The target is apoptosis-associated speck-like protein containing a CARD (ASC), an inflammasome adaptor, here from a fish of the group Eupercaria. The binding site is mostly helical and rich in acidic side chains, interspersed with basic and hydrophobic ones.

Target sequence: MAPKTAKQLIKGALANLSKENFEKFRDELLDREEEPQVNRNQVEDKTYIVVTDVLVSTFTETGAPAVVAELLKQIGCNNDGEKLEKEISGQSSNPGSSDTVRPSAGAEGGCTGAHFVDKHFVELISRVNGIPSILDELLYKKVITQEAYDEILATPTKSDRMRKLLSGPLRSAGPQGKEVFYQILERTDPYLVEELKKKK

Starting binder, an 86-residue miniprotein: SKLEKHKKEFRRKFEKFSSKLPSPAAYLLRRILEYFERGEFKLAQYYLKQAGKKYAKSEEEYKEYYAARRALRRVIEEKRELEAAQ

All structures and effects on binding described here are computational predictions, not measurements.

The starting binder engages mainly through helix 4. Its Tyr66, Arg69, Arg70 and Arg73 face an acidic patch formed by target Asp27, Glu28 and Asp31, while its Arg74 and Glu77 lie against target Arg40. Every mutation is in the binder, and each variant is built on and compared with the best design so far.

## Variant 1: position 50

This variant has arginine in place of Gln50, a helix 3 residue with no stable target contact. The mutation is predicted to be tolerated, without benefit, and is not kept. The binder shifts, its Arg50 hydrogen-bonds to target Gln146, and its Tyr46 meets target Tyr140, but these contacts apparently add little overall.

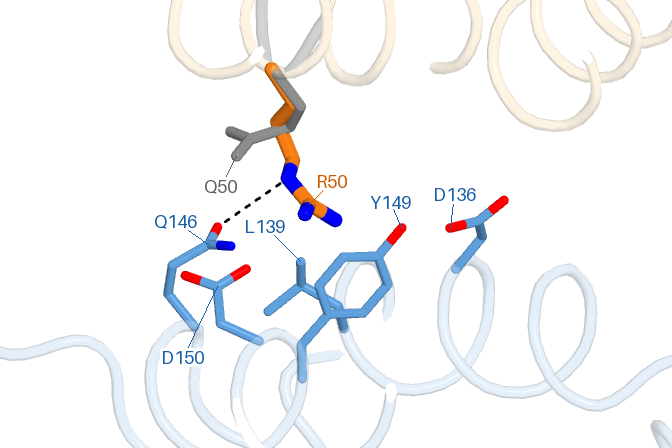
Arginine (orange) in place of Gln50 (gray) near target Leu139, Gln146 and Asp150 (blue), with the earlier binder overlaid on the new pose. The close-ups each come from a single predicted structure, whose polar contacts are dashed; only those that persist from model to model count as bonds in the text.

## Variant 2: position 46

Phenylalanine stands in place of Tyr46, which also lies on helix 3 without a steady partner. Predicted affinity is about the same, so the starting design is retained. In a shifted pose, Phe46 rests on target Leu139 and Tyr140, binder Leu43 reaches target Tyr140, and binder Arg31 and Tyr47 engage target Asp136. The contacts do not explain why this broader interface brings no gain.

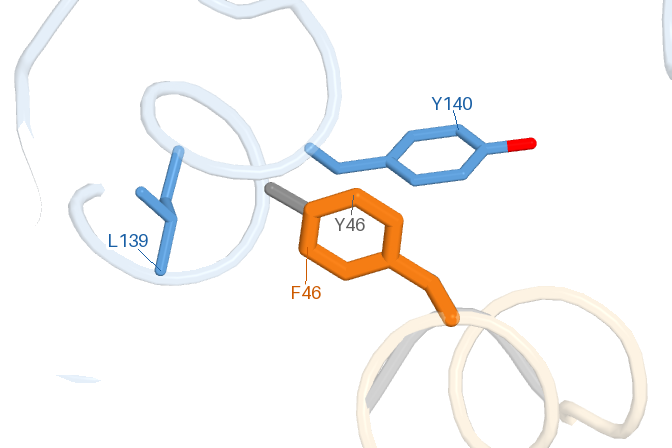
Phenylalanine in place of Tyr46 beside target Leu139 and Tyr140, with the earlier binder overlaid on the new pose.

## Variant 3: position 69

Asparagine is put in place of Arg69, which forms salt bridges from helix 4 to target Glu28 and Asp31. The variant is disfavored by the calculation and set aside. It cannot be placed reliably on the target, plausibly because a short, neutral amide cannot maintain those bridges and nothing else changes to compensate.

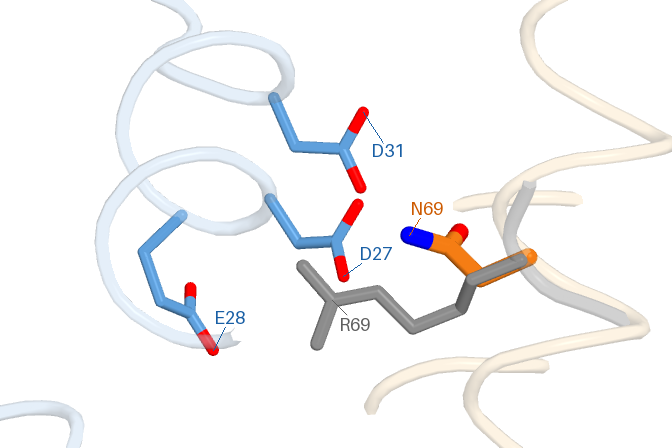
Asparagine in place of Arg69, overlaid on the earlier design's pose near target Asp27, Glu28 and Asp31.

## Variant 4: position 62

The mutation is glutamate in place of Tyr62, a helix 4 residue that makes no consistent contact. Predicted affinity rises, and this becomes the best design so far. Glu62 lies against target Lys24 in a salt bridge, and the pose adjusts so that binder Arg73 also packs against target Asp27. The gain may come from the charge pairing, from removing the bulky ring, or from both.

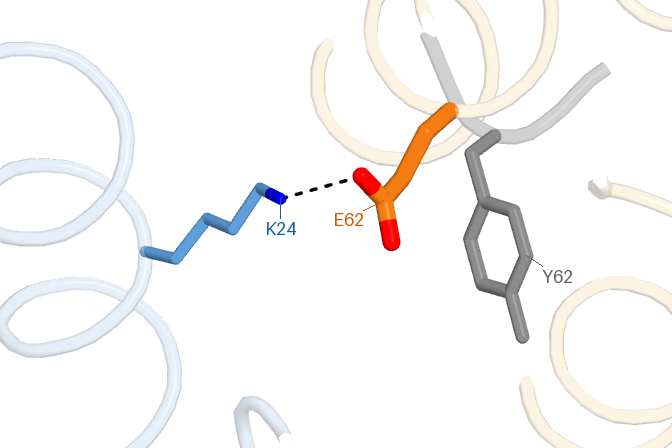
Glutamate in place of Tyr62, shown with target Lys24.

## Variant 5: positions 49, 66, 70 and 77

This variant combines phenylalanine in place of Lys49, tryptophan in place of Tyr66, lysine in place of Arg70 and proline in place of Glu77. Beforehand, Lys49 grazes target Asp31, and Tyr66 rests on target Lys24 and Asp27 while hydrogen-bonding to target Glu28. Arg70 and Glu77 pair with target Asp27 and Arg40, respectively.

The combination is predicted to be severely damaging and is dropped. No reliable bound arrangement emerges. Proline may distort helix 4 and tryptophan may crowd the interface, but the individual effects cannot be separated.

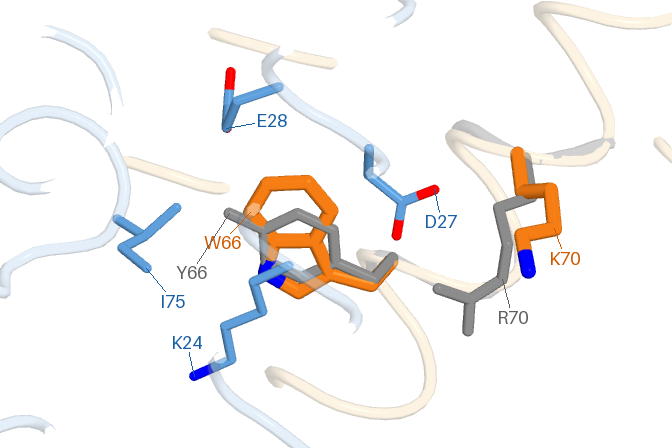
Tryptophan in place of Tyr66 and lysine in place of Arg70, overlaid on the earlier design's pose near target Lys24, Asp27, Glu28 and Ile75.

## Variant 6: position 73

Tryptophan is introduced in place of Arg73. This helix 4 arginine forms salt bridges with target Asp27 and Asp31, hydrogen-bonds to the backbone of the former, and lies against target Leu30. Predicted affinity falls sharply, and arginine stays. The variant's position on the target is uncertain; in this setting, a large, rigid ring probably fits poorly where a flexible cation sat among carboxylates.

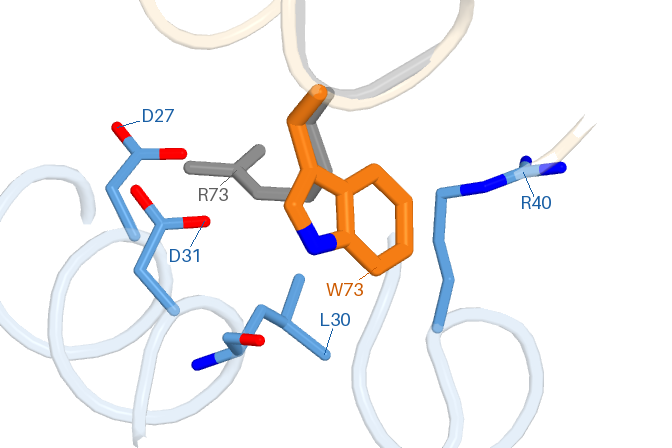
Tryptophan in place of Arg73, overlaid on the earlier design's pose near target Asp27, Leu30, Asp31 and Arg40.

## Variant 7: position 74

One residue along, tryptophan goes in place of Arg74, which pairs with target Glu44 but also presses against the like-charged target Arg40. The calculation shows no clear preference, and the mutation is not adopted. Trp74 still touches target Arg40, and a shift lets binder Lys49 hydrogen-bond to the backbone of target Asp31. Relief of repulsion may offset the lost salt bridge.

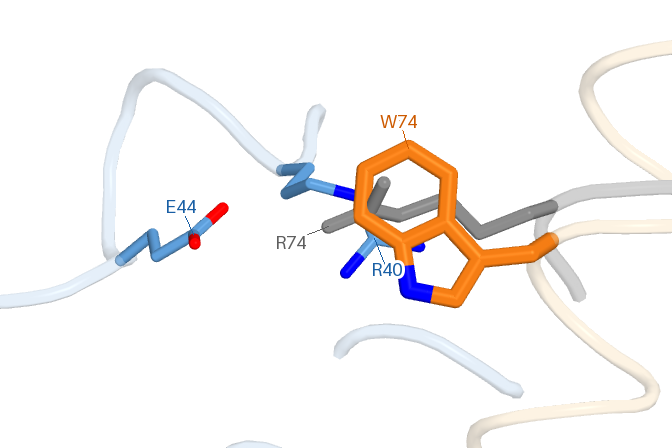
Tryptophan in place of Arg74, shown with target Arg40 and Glu44.

## Variant 8: position 47

Helix 3 receives leucine in place of Tyr47, which has no persistent target contact. The mutation is predicted to be advantageous and joins Glu62 in the best design so far. Leu47 packs against target Asp136. On helix 2, binder Arg31 now touches target Pro132 and hydrogen-bonds to target Tyr149, while binder Tyr35 hydrogen-bonds to target Asp136. The smaller side chain may let both helices settle onto this second patch.

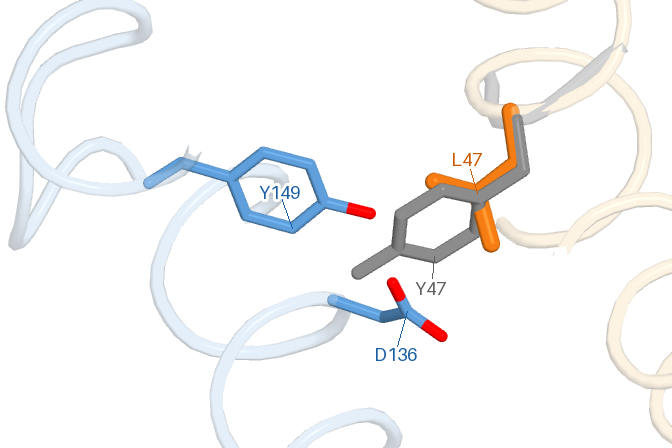
Leucine in place of Tyr47 near target Asp136 and Tyr149, with the earlier binder overlaid on the new pose.

## Variant 9: positions 59, 69, 73 and 74

Helix 4 carries alanine in place of Glu59, isoleucine in place of Arg69, and phenylalanine in place of both Arg73 and Arg74. Glu59 has no steady partner, Arg69 and Arg73 bridge to the target's acidic patch, and Arg74 abuts target Arg40.

The set is predicted to be tolerated, with no gain, and is not carried forward. The binder shifts, none of the new side chains holds a contact, and binder Glu62 and Tyr66 release target Lys24. These losses do not explain the neutral result, though they suggest that the arginines are not indispensable in every setting.

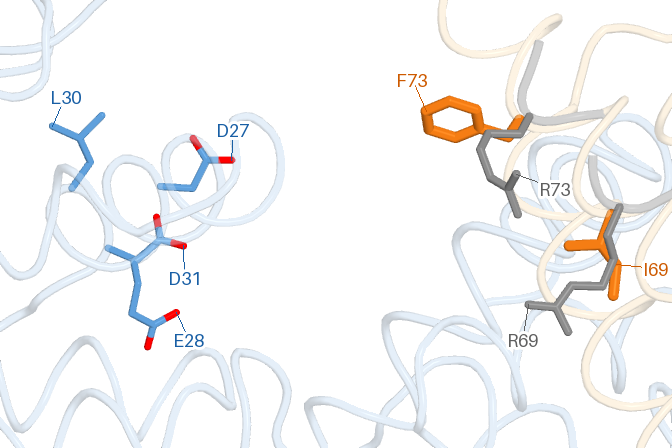
Phenylalanine in place of Arg73 and isoleucine in place of Arg69, shown with target Asp27, Glu28, Leu30 and Asp31.

## Variant 10: position 47

Lysine is tested in place of Leu47, which sits against target Asp136. Predicted affinity falls, so leucine remains. Lys47 keeps the packing and adds a salt bridge to target Asp136. Elsewhere, binder Glu40 pairs with target Arg187, while binder Lys54 loses its bridge to target Asp150. The new pairings may not repay that loss and the cost of stripping water from a charged side chain.

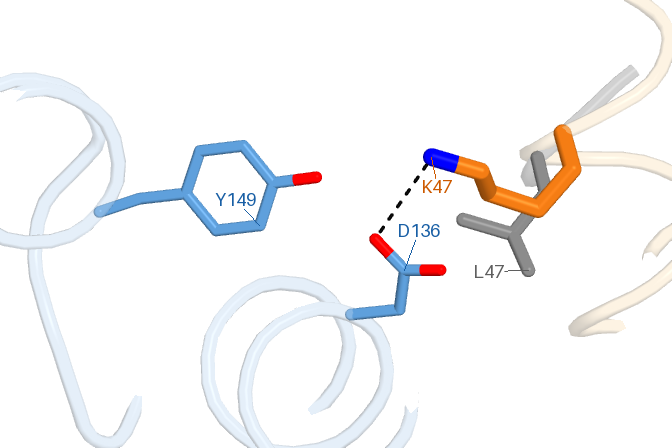
Lysine in place of Leu47, shown with target Asp136 and Tyr149.

## Variant 11: position 62

This variant has leucine in place of Glu62, the salt-bridge partner of target Lys24. Predicted affinity is essentially unchanged, and glutamate is retained. Leu62 only brushes that lysine, which suggests that the gain in variant 4 owes more to replacing tyrosine than to the salt bridge itself.

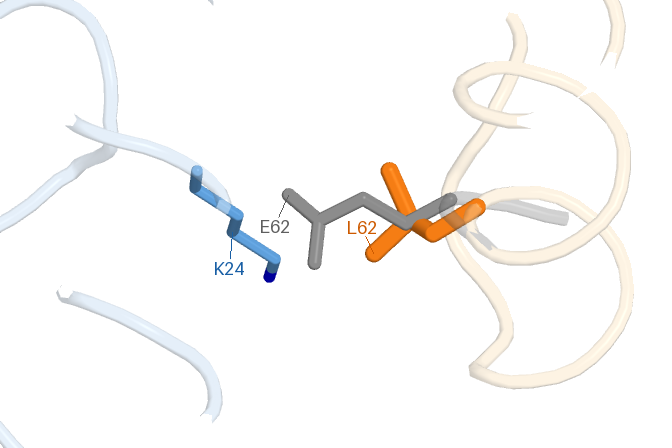
Leucine in place of Glu62, shown with target Lys24.

## Variant 12: positions 28, 43, 46 and 74

The mutations are asparagine in place of Leu28, tyrosine in place of Leu43, leucine in place of Tyr46 and valine in place of Arg74. Leu28, on helix 2, lightly touches target Asp136 and Tyr149. On helix 3, Leu43 meets target Tyr140, and Tyr46 meets target Leu139 and Tyr140. Arg74 adjoins target Arg40.

The calculation strongly disfavors the combination, which is discarded. Tyr43 now lies against target Glu137, Leu46 retains only target Tyr140, and Asn28 and Val74 make no stable contact. Poorer hydrophobic packing is a likely cause, although no single mutation can be blamed.

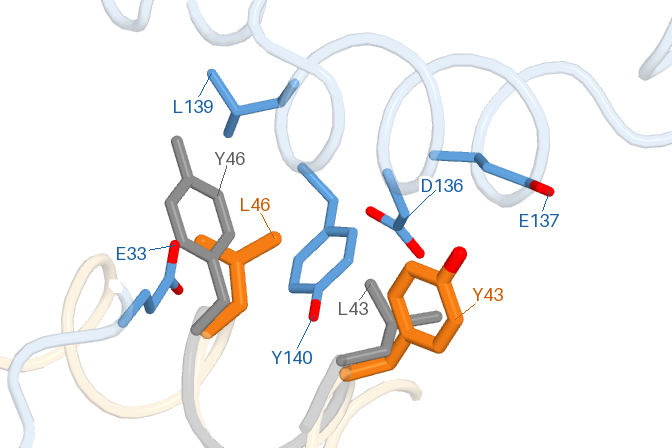
Leucine in place of Tyr46 and tyrosine in place of Leu43, shown with target Glu137, Leu139, Tyr140 and their neighbors.

## Variant 13: position 43

Arginine is put in place of Leu43, which contacts target Tyr140. This is predicted to be damaging and is not kept. Arg43 makes only glancing contact with target Glu137, and binder Arg31 loses its hydrogen bond to target Tyr149. Despite the acidic surroundings, this position appears better suited to nonpolar packing against the tyrosine.

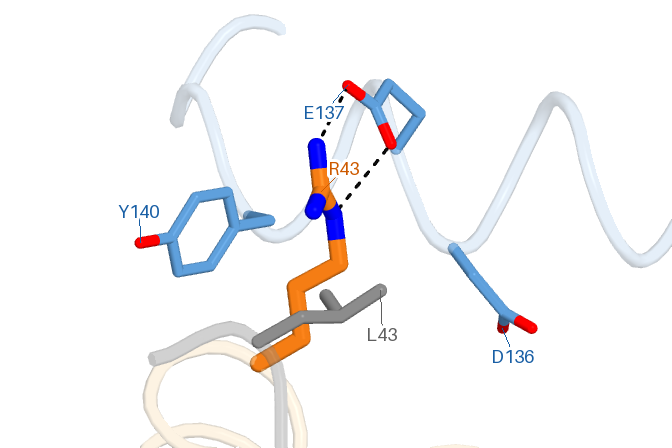
Arginine in place of Leu43, shown with target Asp136, Glu137 and Tyr140.

## Variant 14: position 70

Alanine stands in place of Arg70, which lies along target Asp27 and forms a salt bridge with it. The truncation is predicted to be tolerated, leaving the best design so far unchanged. Ala70 has no steady contact, and target Glu28 trades its hydrogen bond with binder Tyr66 for a salt bridge with binder Lys49. Other basic side chains may make Arg70 partly redundant.

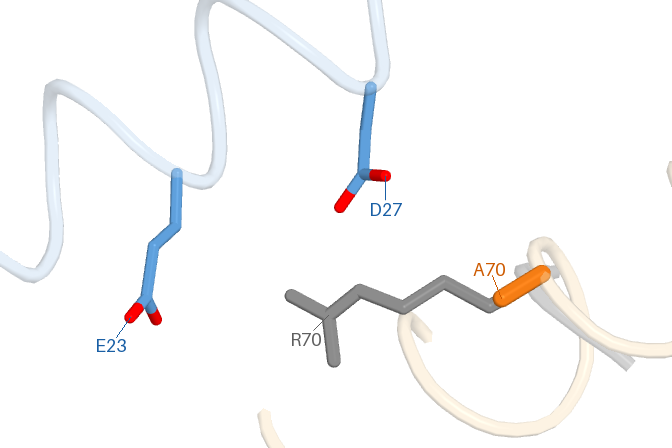
Alanine in place of Arg70, shown with target Glu23 and Asp27.

## Variant 15: position 46

Phenylalanine is again put in place of Tyr46, which in this background rests on target Leu139 and Tyr140. The mutation is favored by the calculation and carried forward. Phe46 keeps the same partners, while binder Lys54 loses its bridge to target Asp150, so the contacts alone do not explain the gain. With the ring already seated, unlike before variant 2, removing its hydroxyl may make burial easier.

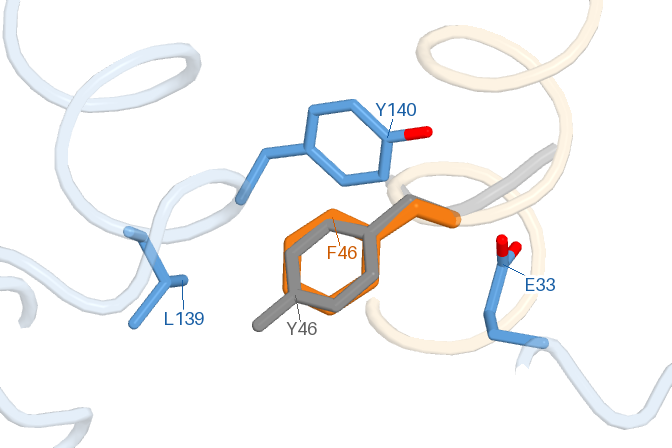
Phenylalanine in place of Tyr46, shown with target Glu33, Leu139 and Tyr140.

## Variant 16: positions 13, 28, 50 and 65

This variant has arginine in place of Lys13, valine in place of Leu28, arginine in place of Gln50 and aspartate in place of Tyr65. Lys13 on helix 1 and Tyr65 on helix 4 lack stable contacts, while Leu28 and Gln50 graze target Tyr149 and Gln146, respectively.

Predicted affinity rises, and all four mutations are kept. Arg50 forms a salt bridge with Glu33 in a target loop, which binder Phe46 now also touches, and binder Lys49 hydrogen-bonds to the backbone of target Asp31. Val28 remains marginal, and Arg13 and Asp65 have no steady partners. Engaging the loop plausibly helps, but no mutation is isolated here, and Arg50 alone is neutral in the starting background.

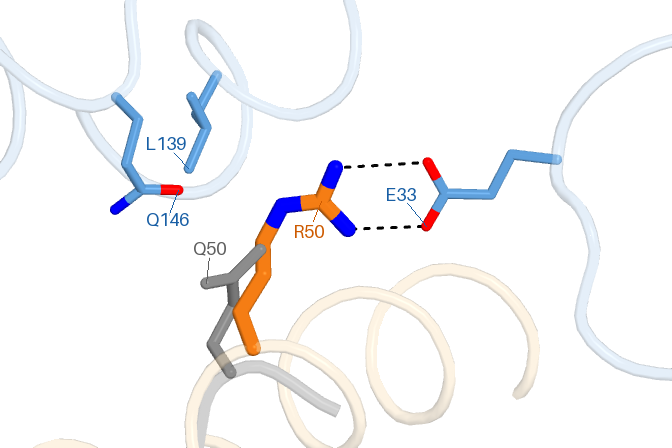
Arginine in place of Gln50, shown with target Glu33, Leu139 and Gln146.

## The resulting design

Variant 16 is the best overall, with predicted binding far better than that of the start. It carries Arg13, Val28, Phe46, Leu47, Arg50, Glu62 and Asp65.

Final sequence: SKLEKHKKEFRRRFEKFSSKLPSPAAYVLRRILEYFERGEFKLAQFLLKRAGKKYAKSEEEEKEDYAARRALRRVIEEKRELEAAQ

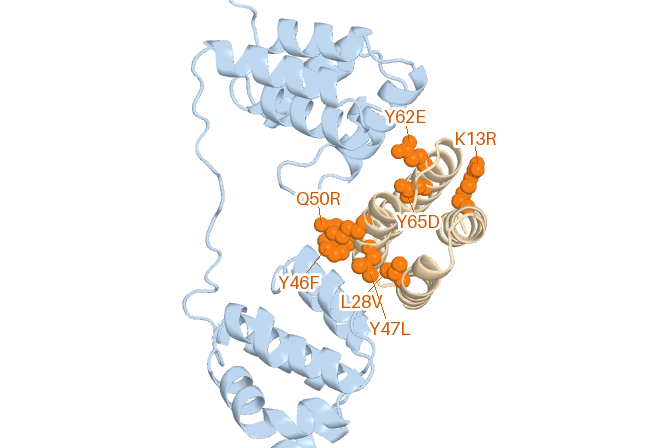
The final complex, with the target in pale blue, the binder in pale orange and side chains that differ from the start as orange spheres.

## What the predictions favor

The predictions favor a binder that spans two patches. At the first, binder Arg69 and Arg73 supply long, positive side chains to the cluster of target Asp27, Glu28 and Asp31, with binder Tyr66 packed alongside. Binder Lys49 and Arg50 pair with target Glu33, and binder Glu77 with target Arg40. Binder position 62 accepts glutamate or leucine, and positions 70 and 74 tolerate losing their charge.

At the second patch, nonpolar side chains are preferred: binder Leu43 against target Tyr140, binder Phe46 against target Leu139 and Tyr140, and binder Leu47 against target Asp136, with polar support from binder Arg31 and Tyr35.

The calculations argue against positive charge at binder positions 43 and 47, even with target carboxylates nearby, and against asparagine at 69 or tryptophan at 73 as single mutations. They also disfavor the combinations that include proline in helix 4 or rework positions 43 and 46 together.